The target is a bacterial dinitrogenase iron-molybdenum cofactor biosynthesis domain-containing protein.

Target sequence: MKIGLLCDALGYKLMGAENAGHVKIYTIEDGALHEEEVKRIGDTGKLDVLIGKTMSESVVNSVDADIYLLSGADWVIKALEGYVMGTENMKKYRR

Starting nanobody, numbered sequentially along the chain: DVQLQESGGGSVQAGGSLTLSCTASGLTNNGYYMGWYRQAPGKERELIATIFPSGFLLYKDSVQGRFIITRDNTGDNTKSTVTLQMNRLKPEDTAVYYCNTLDSFTDEQTWGQGTRVTVSS

Every structure and outcome here reflects a model's prediction of the interface, not a laboratory measurement.

Q: The first trial is F105→Y, at a CDR3 position in the binder with no steady target contact. Is the variant predicted to bind worse than the starting design?

A: No, they are comparable. Y105 makes no steady contact either, so its added hydroxyl probably has little to act on. The starting design stays.

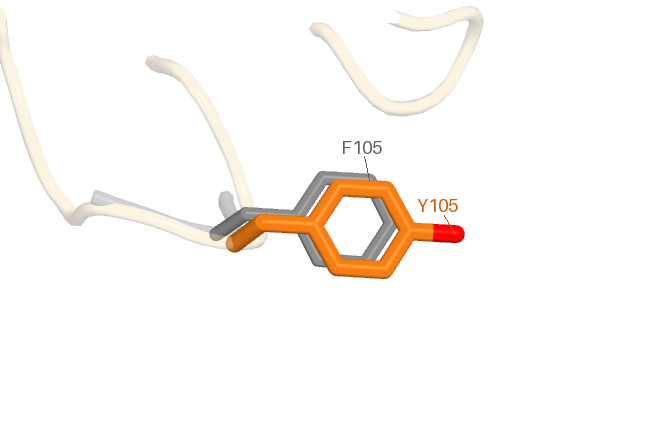
F105→Y, with no target residue near enough to draw; close-ups show old side chains in gray, new ones in orange and target residues in blue. These views use one predicted model apiece and draw its polar contacts as dashes; the description keeps to bonds found in a majority of the models.

Q: In the binder's CDR2, P53 grazes the target's E81, and L58 packs against its A32 and L33. Does P53→Y/L58→R reduce predicted affinity?

A: Yes, sharply, and the model finds no convincing binding pose. Losing proline may loosen the loop, and arginine brings charge to a nonpolar patch, but the two effects cannot be separated.

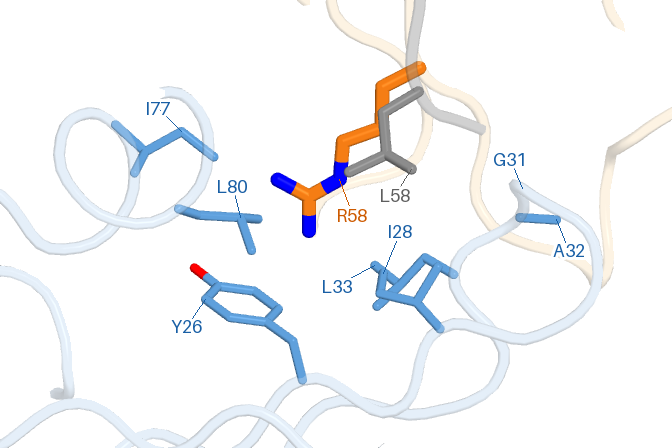
L58→R, laid onto the earlier pose, near target I28, A32, L33 and L80.

Q: The binder's Y59 forms a backbone-to-backbone hydrogen bond with target L33. Judge Y59→F: does modelled binding drop?

A: No, it holds steady. F59 keeps the bond, which needs no side-chain hydroxyl. With no gain, the mutation is not carried forward.

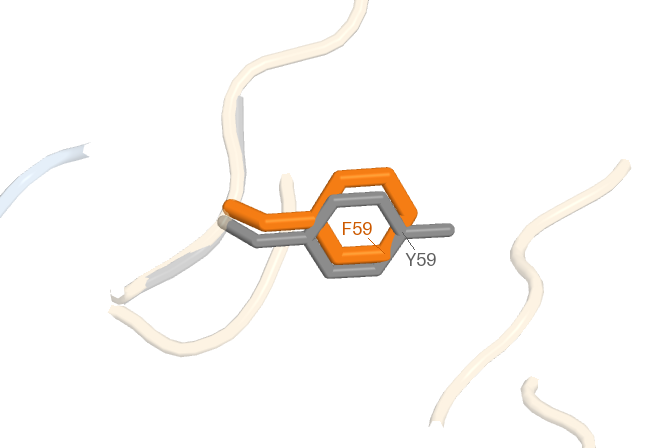
Y59→F, with no target residue near enough to draw.

Q: The binder's L58 rests on target A32 and L33. Is L58→I tolerated without loss of predicted affinity?

A: No, affinity is lost and the pose becomes uncertain. Isoleucine is just as nonpolar but branches closer to the backbone, which suggests that shape matters here.

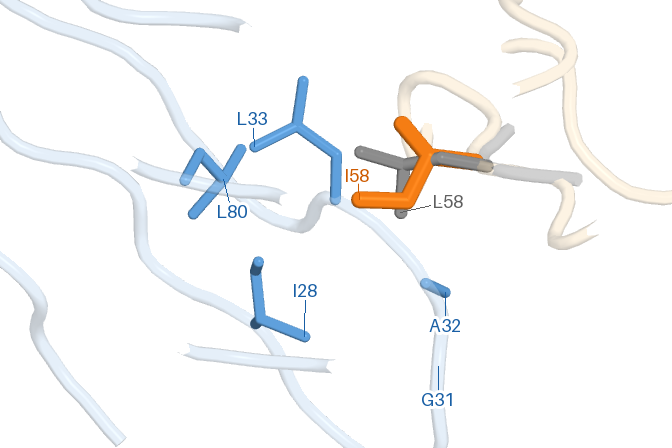
L58→I beside target I28, A32, L33 and L80.

Q: In CDR2, the binder's F52 packs against target I77 and E81, and its F56 against V84 and M85, all helical residues. With F52→L/F56→Y, would the modelled complex be more or less stable?

A: Less stable, with no reliable pose. Removing one ring and making the other more polar may spoil the fit against the helix, though either mutation could be responsible.

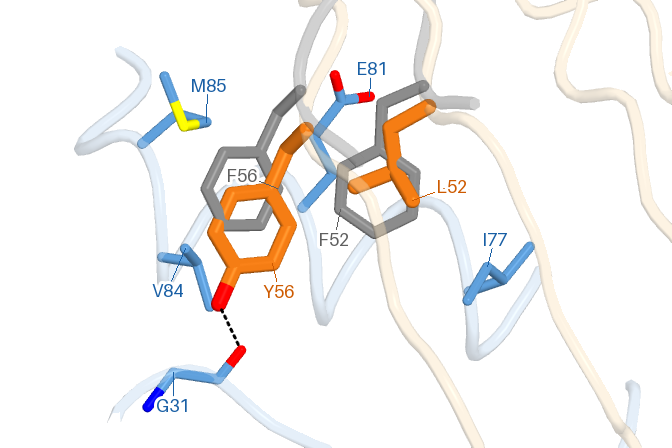
F52→L/F56→Y near target I77, E81, V84 and M85.

Q: In CDR3, the binder's S104 hydrogen-bonds through its backbone to target K78. Does S104→N leave predicted affinity intact?

A: It actually increases it. N104 keeps the backbone bond, so the contacts do not explain the gain, although a longer polar side chain may suit the nearby lysine. This becomes the best design so far.

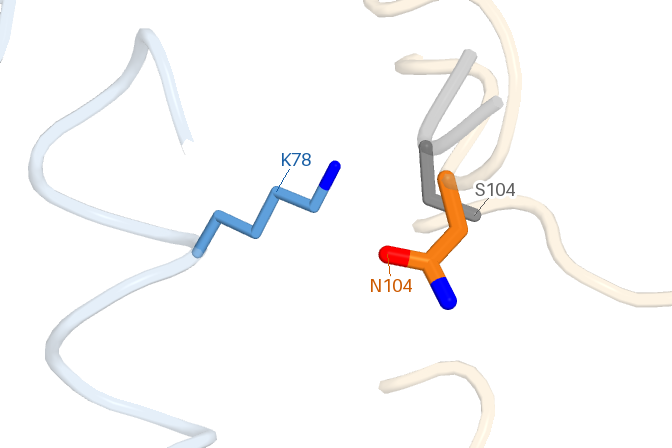
S104→N beside target K78.

Q: The binder's M34, in CDR1, has no steady target contact, while its L102, in CDR3, packs against target W75. Is M34→L/L102→I predicted to bind worse than the best design so far?

A: No, better. L34 still has no steady contact, and I102 still meets W75. A snugger fit on the tryptophan or a steadier nanobody core could be the reason, but this trial cannot tell which. Both mutations join N104 in the best design so far.

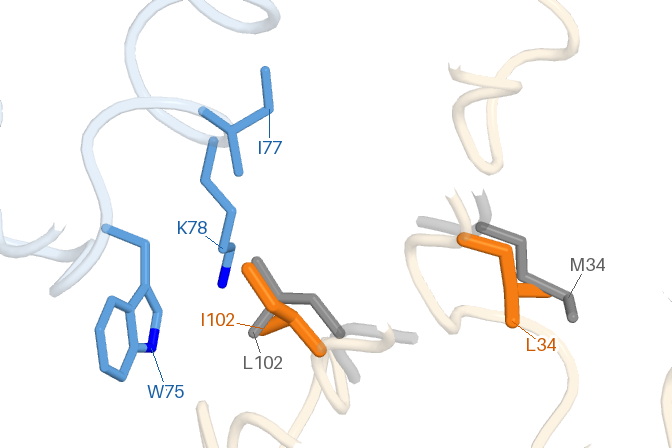
M34→L/L102→I with target W75, I77 and K78.

Q: The binder's D107, in CDR3, forms a salt bridge with target K78. It also packs against and hydrogen-bonds with target D74 and W75, despite sharing D74's charge. Does D107→W reduce predicted affinity?

A: Yes, greatly. W107 only packs against W75, and a new hydrogen bond from binder K60 to the backbone of target H34 does not compensate. The salt bridge and hydrogen bonds seem to be worth more than a large nonpolar surface.

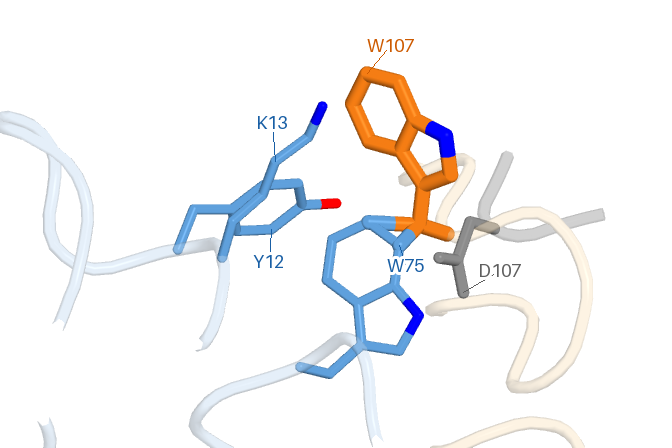
D107→W near target Y12, K13 and W75, with the old binder laid onto the new pose.

Q: Judge D107→M, which puts a flexible, uncharged side chain in place of the same binder aspartate that pairs with target K78: does modelled binding drop?

A: Yes, steeply. M107 also retains only the packing on W75. Contacts shift elsewhere too, with binder L47 losing its hydrogen bond to target E36. Two very different nonpolar replacements fare alike, pointing to the lost polar interactions rather than bulk alone.

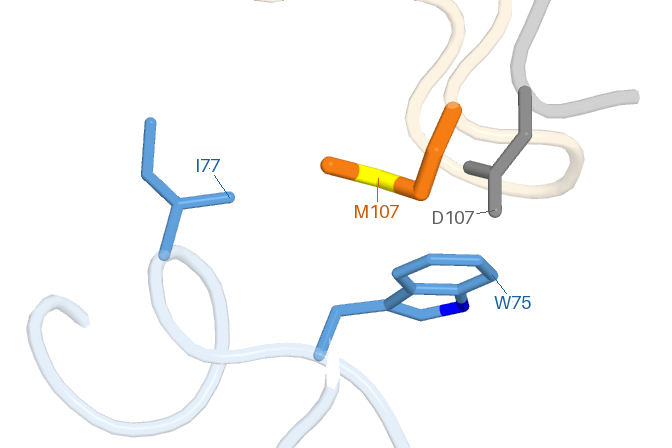
D107→M near target W75 and I77, with the old binder laid onto the new pose.

Q: In the best design so far, L58 touches target I28 as well as A32 and L33, all strand residues. Is L58→Y tolerated without loss of predicted affinity?

A: No, the loss is large, and the model cannot place the binder with confidence. A rigid ring with a polar tip is probably too much for the space that leucine fills.

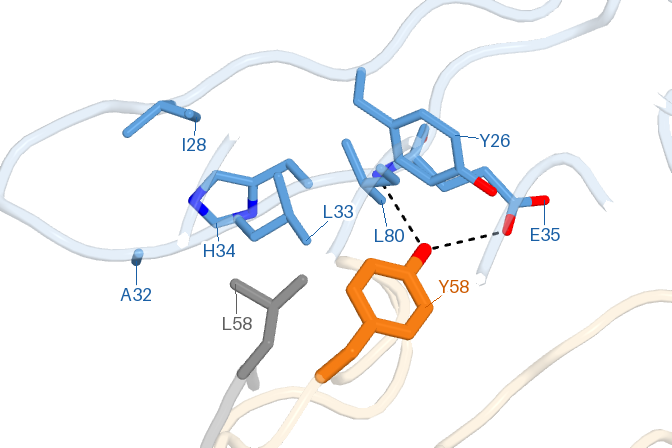
L58→Y among target Y26, I28, A32, L33 and L80.

Q: The binder's F52 lies on target I77 and E81, and its F56 on V84 and M85. With F52→R/F56→L, would the modelled complex be more or less stable?

A: Much less stable. R52 forms a salt bridge with E81 and touches M85 but leaves I77, while L56 keeps only M85. Binder T50 gains a hydrogen bond to E81 as S54 loses one. The new charge pair apparently cannot replace the two rings' packing, though neither mutation is tested alone.

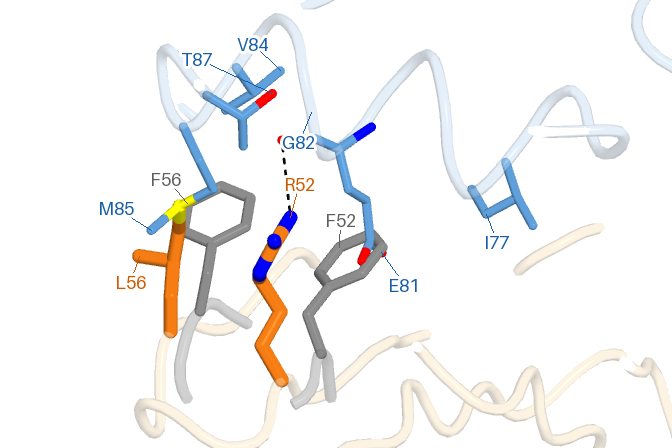
F52→R/F56→L beside target I77, E81, V84 and M85.

Q: The binder's L58 packs against target I28, A32 and L33, and its Q109, in CDR3, against W75. Does L58→I/Q109→I leave predicted affinity intact?

A: No, it falls a long way. I58 only brushes I28, L33 and L80, I109 still meets W75, and binder N104 loses its hydrogen bond to K78. Looser packing at 58 fits the earlier result for L58→I alone, but the share due to Q109→I is unknown.

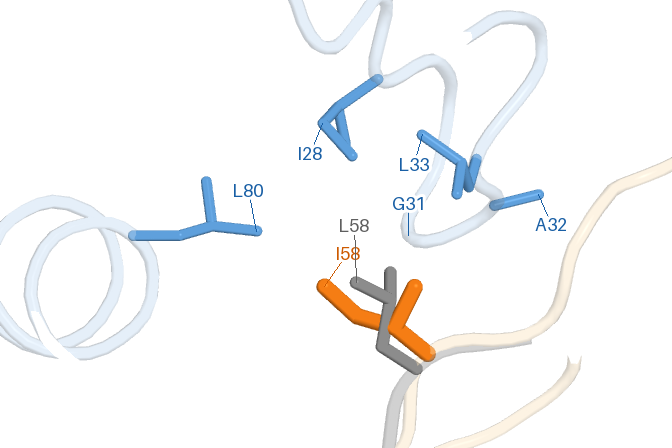
L58→I near target I28, A32, L33 and L80.

Q: Q109→E adds a charge to the binder residue resting on target W75, with little change in shape. Is the variant predicted to bind worse than the best design so far?

A: Yes, worse. E109 still packs against W75, so the contacts offer no explanation. A charge may be costly to shield from water against that ring.

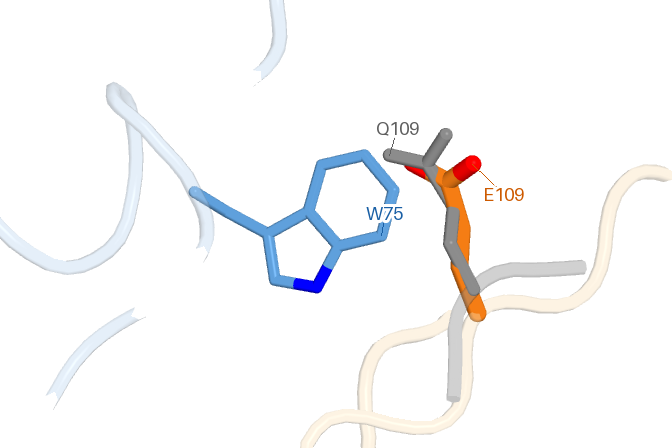
Q109→E beside target W75.

Q: The binder's I102 packs against target W75. Does I102→L, which restores the starting residue while keeping L34, reduce predicted affinity?

A: Yes, affinity seems to decrease, although L102 touches the same tryptophan. This isolates a preference for isoleucine, perhaps because its branching fits the ring better or steadies CDR3. What M34→L contributes remains unsettled.

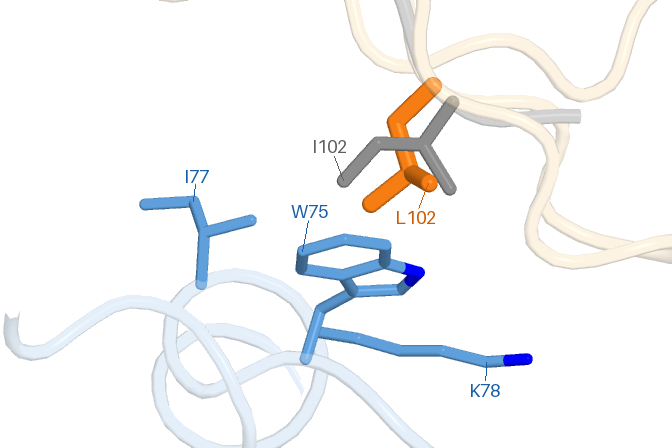
I102→L near target W75, I77 and K78.

Q: In the best design so far, I102 lies on target W75, and N104 hydrogen-bonds to target K78. Judge I102→L/N104→S: does modelled binding drop?

A: Yes, it drops. L102 stays on W75, S104 reaches K78 only through its backbone, and binder D107 loses its hydrogen bond to the backbone of target D74. Since I102→L is unfavorable by itself, the serine's part is unclear.

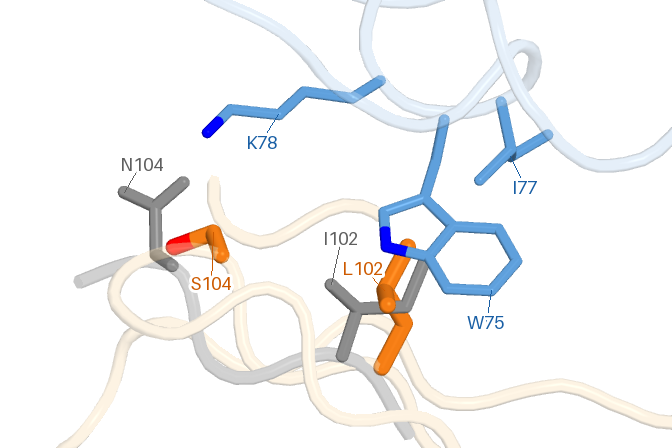
I102→L/N104→S with target W75, I77 and K78.

Q: The binder's Y33, in CDR1, touches target I77, K78 and E81 in the starting design but has no steady contact in the best design so far. Its N104 hydrogen-bonds to K78. Is Y33→R/N104→D tolerated without loss of predicted affinity?

A: No, affinity is lost. D104 makes a salt bridge and a backbone hydrogen bond with K78, while R33 finds no steady partner. An unpaired positive charge near that lysine could be the cost, but this trial alone cannot assign it.

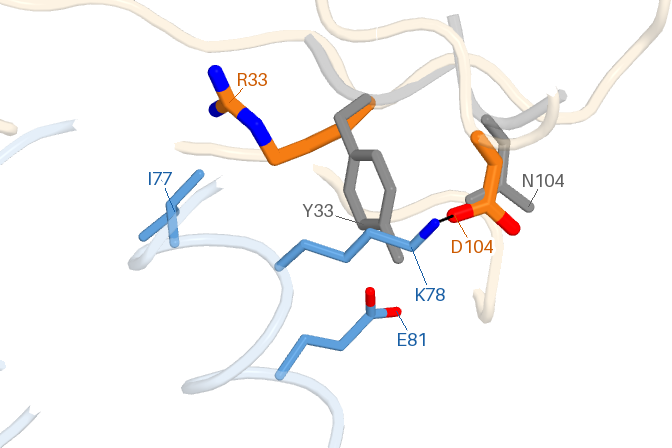
Y33→R/N104→D near target I77, K78 and E81.

Q: The binder's Y33 sits near the target helix without a steady contact. With Y33→Q, would the modelled complex be more or less stable?

A: Much less stable, even though Q33 packs against target I77. The contacts do not account for this. The tyrosine ring may fill space or support neighboring binder loops in a way that glutamine cannot.

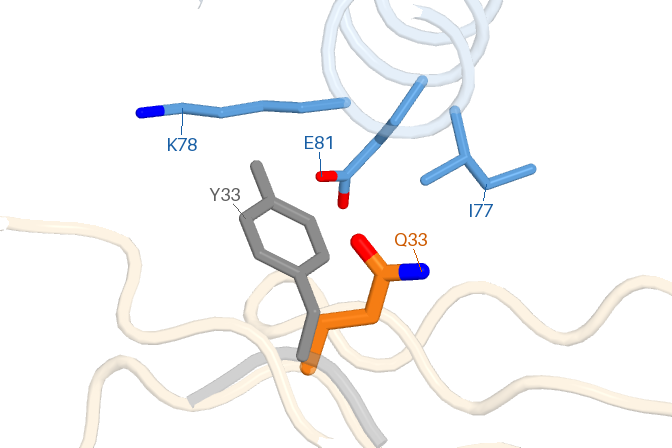
Y33→Q beside target I77, K78 and E81.

Q: The binder's F56 covers target V84 and M85, while its Y33 has no steady partner. Does Y33→Q/F56→S leave predicted affinity intact?

A: No, it drops heavily. Q33 again touches I77, and S56 keeps only M85. Binder F52 shifts from I77 to M85, and S54 loses its hydrogen bond to E81. Serine probably covers the helix poorly, but Y33→Q alone already brings a large loss.

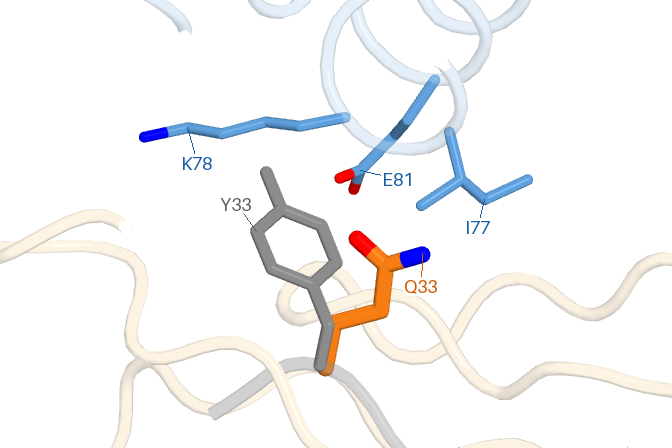
Y33→Q, from the double mutant, near target I77, K78 and E81.

Q: The binder's N104 hydrogen-bonds to target K78. With Y33 left in place, is N104→D predicted to bind worse than the best design so far?

A: No, far better, and the mutation is kept. D104 forms a salt bridge with K78, so two binder aspartates now engage that lysine. D107 gives up its packing on target D74 and W75 but keeps its own salt bridge. The added charge pairing likely drives the gain, which also points to arginine as the liability in Y33→R/N104→D.

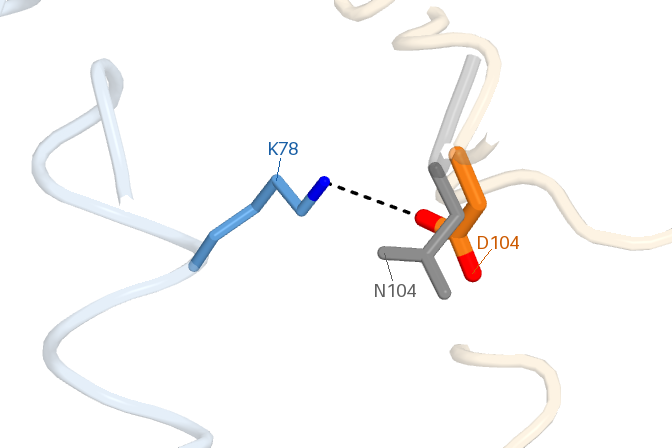
N104→D beside target K78.

The best design overall carries M34→L/L102→I/S104→D. It has a confidently modelled interface and is predicted to bind far better than the starting nanobody.

Final sequence: DVQLQESGGGSVQAGGSLTLSCTASGLTNNGYYLGWYRQAPGKERELIATIFPSGFLLYKDSVQGRFIITRDNTGDNTKSTVTLQMNRLKPEDTAVYYCNTIDDFTDEQTWGQGTRVTVSS

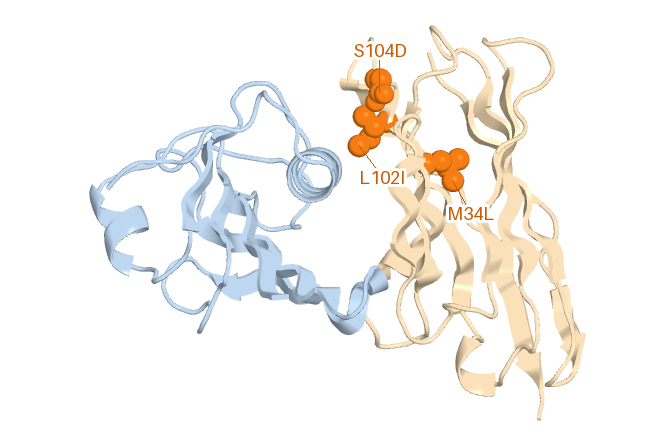
The final complex, with the target in pale blue, the binder in pale orange and side chains that differ from the start as orange spheres.

Against this target, the predictions favor short acidic side chains at binder positions 104 and 107, both paired with target K78. Around target W75, they prefer isoleucine to leucine at 102 and neutral glutamine to glutamate at 109. Along the target helix from I77 to M85, they favor tyrosine at 33 and retaining the phenylalanines at 52 and 56, though those two were changed only alongside other mutations. Leucine at 58 best fits the target's I28, A32 and L33. Beside it, binder residues 59 and 61 bond to L33 through the backbone, and 59 accepts either tyrosine or phenylalanine.

The predictions argue against nonpolar replacements at 107, a differently branched or bulkier residue at 58, and arginine or glutamine at 33. They also disfavor trading away the CDR2 rings, even when the exchange brings a new salt bridge.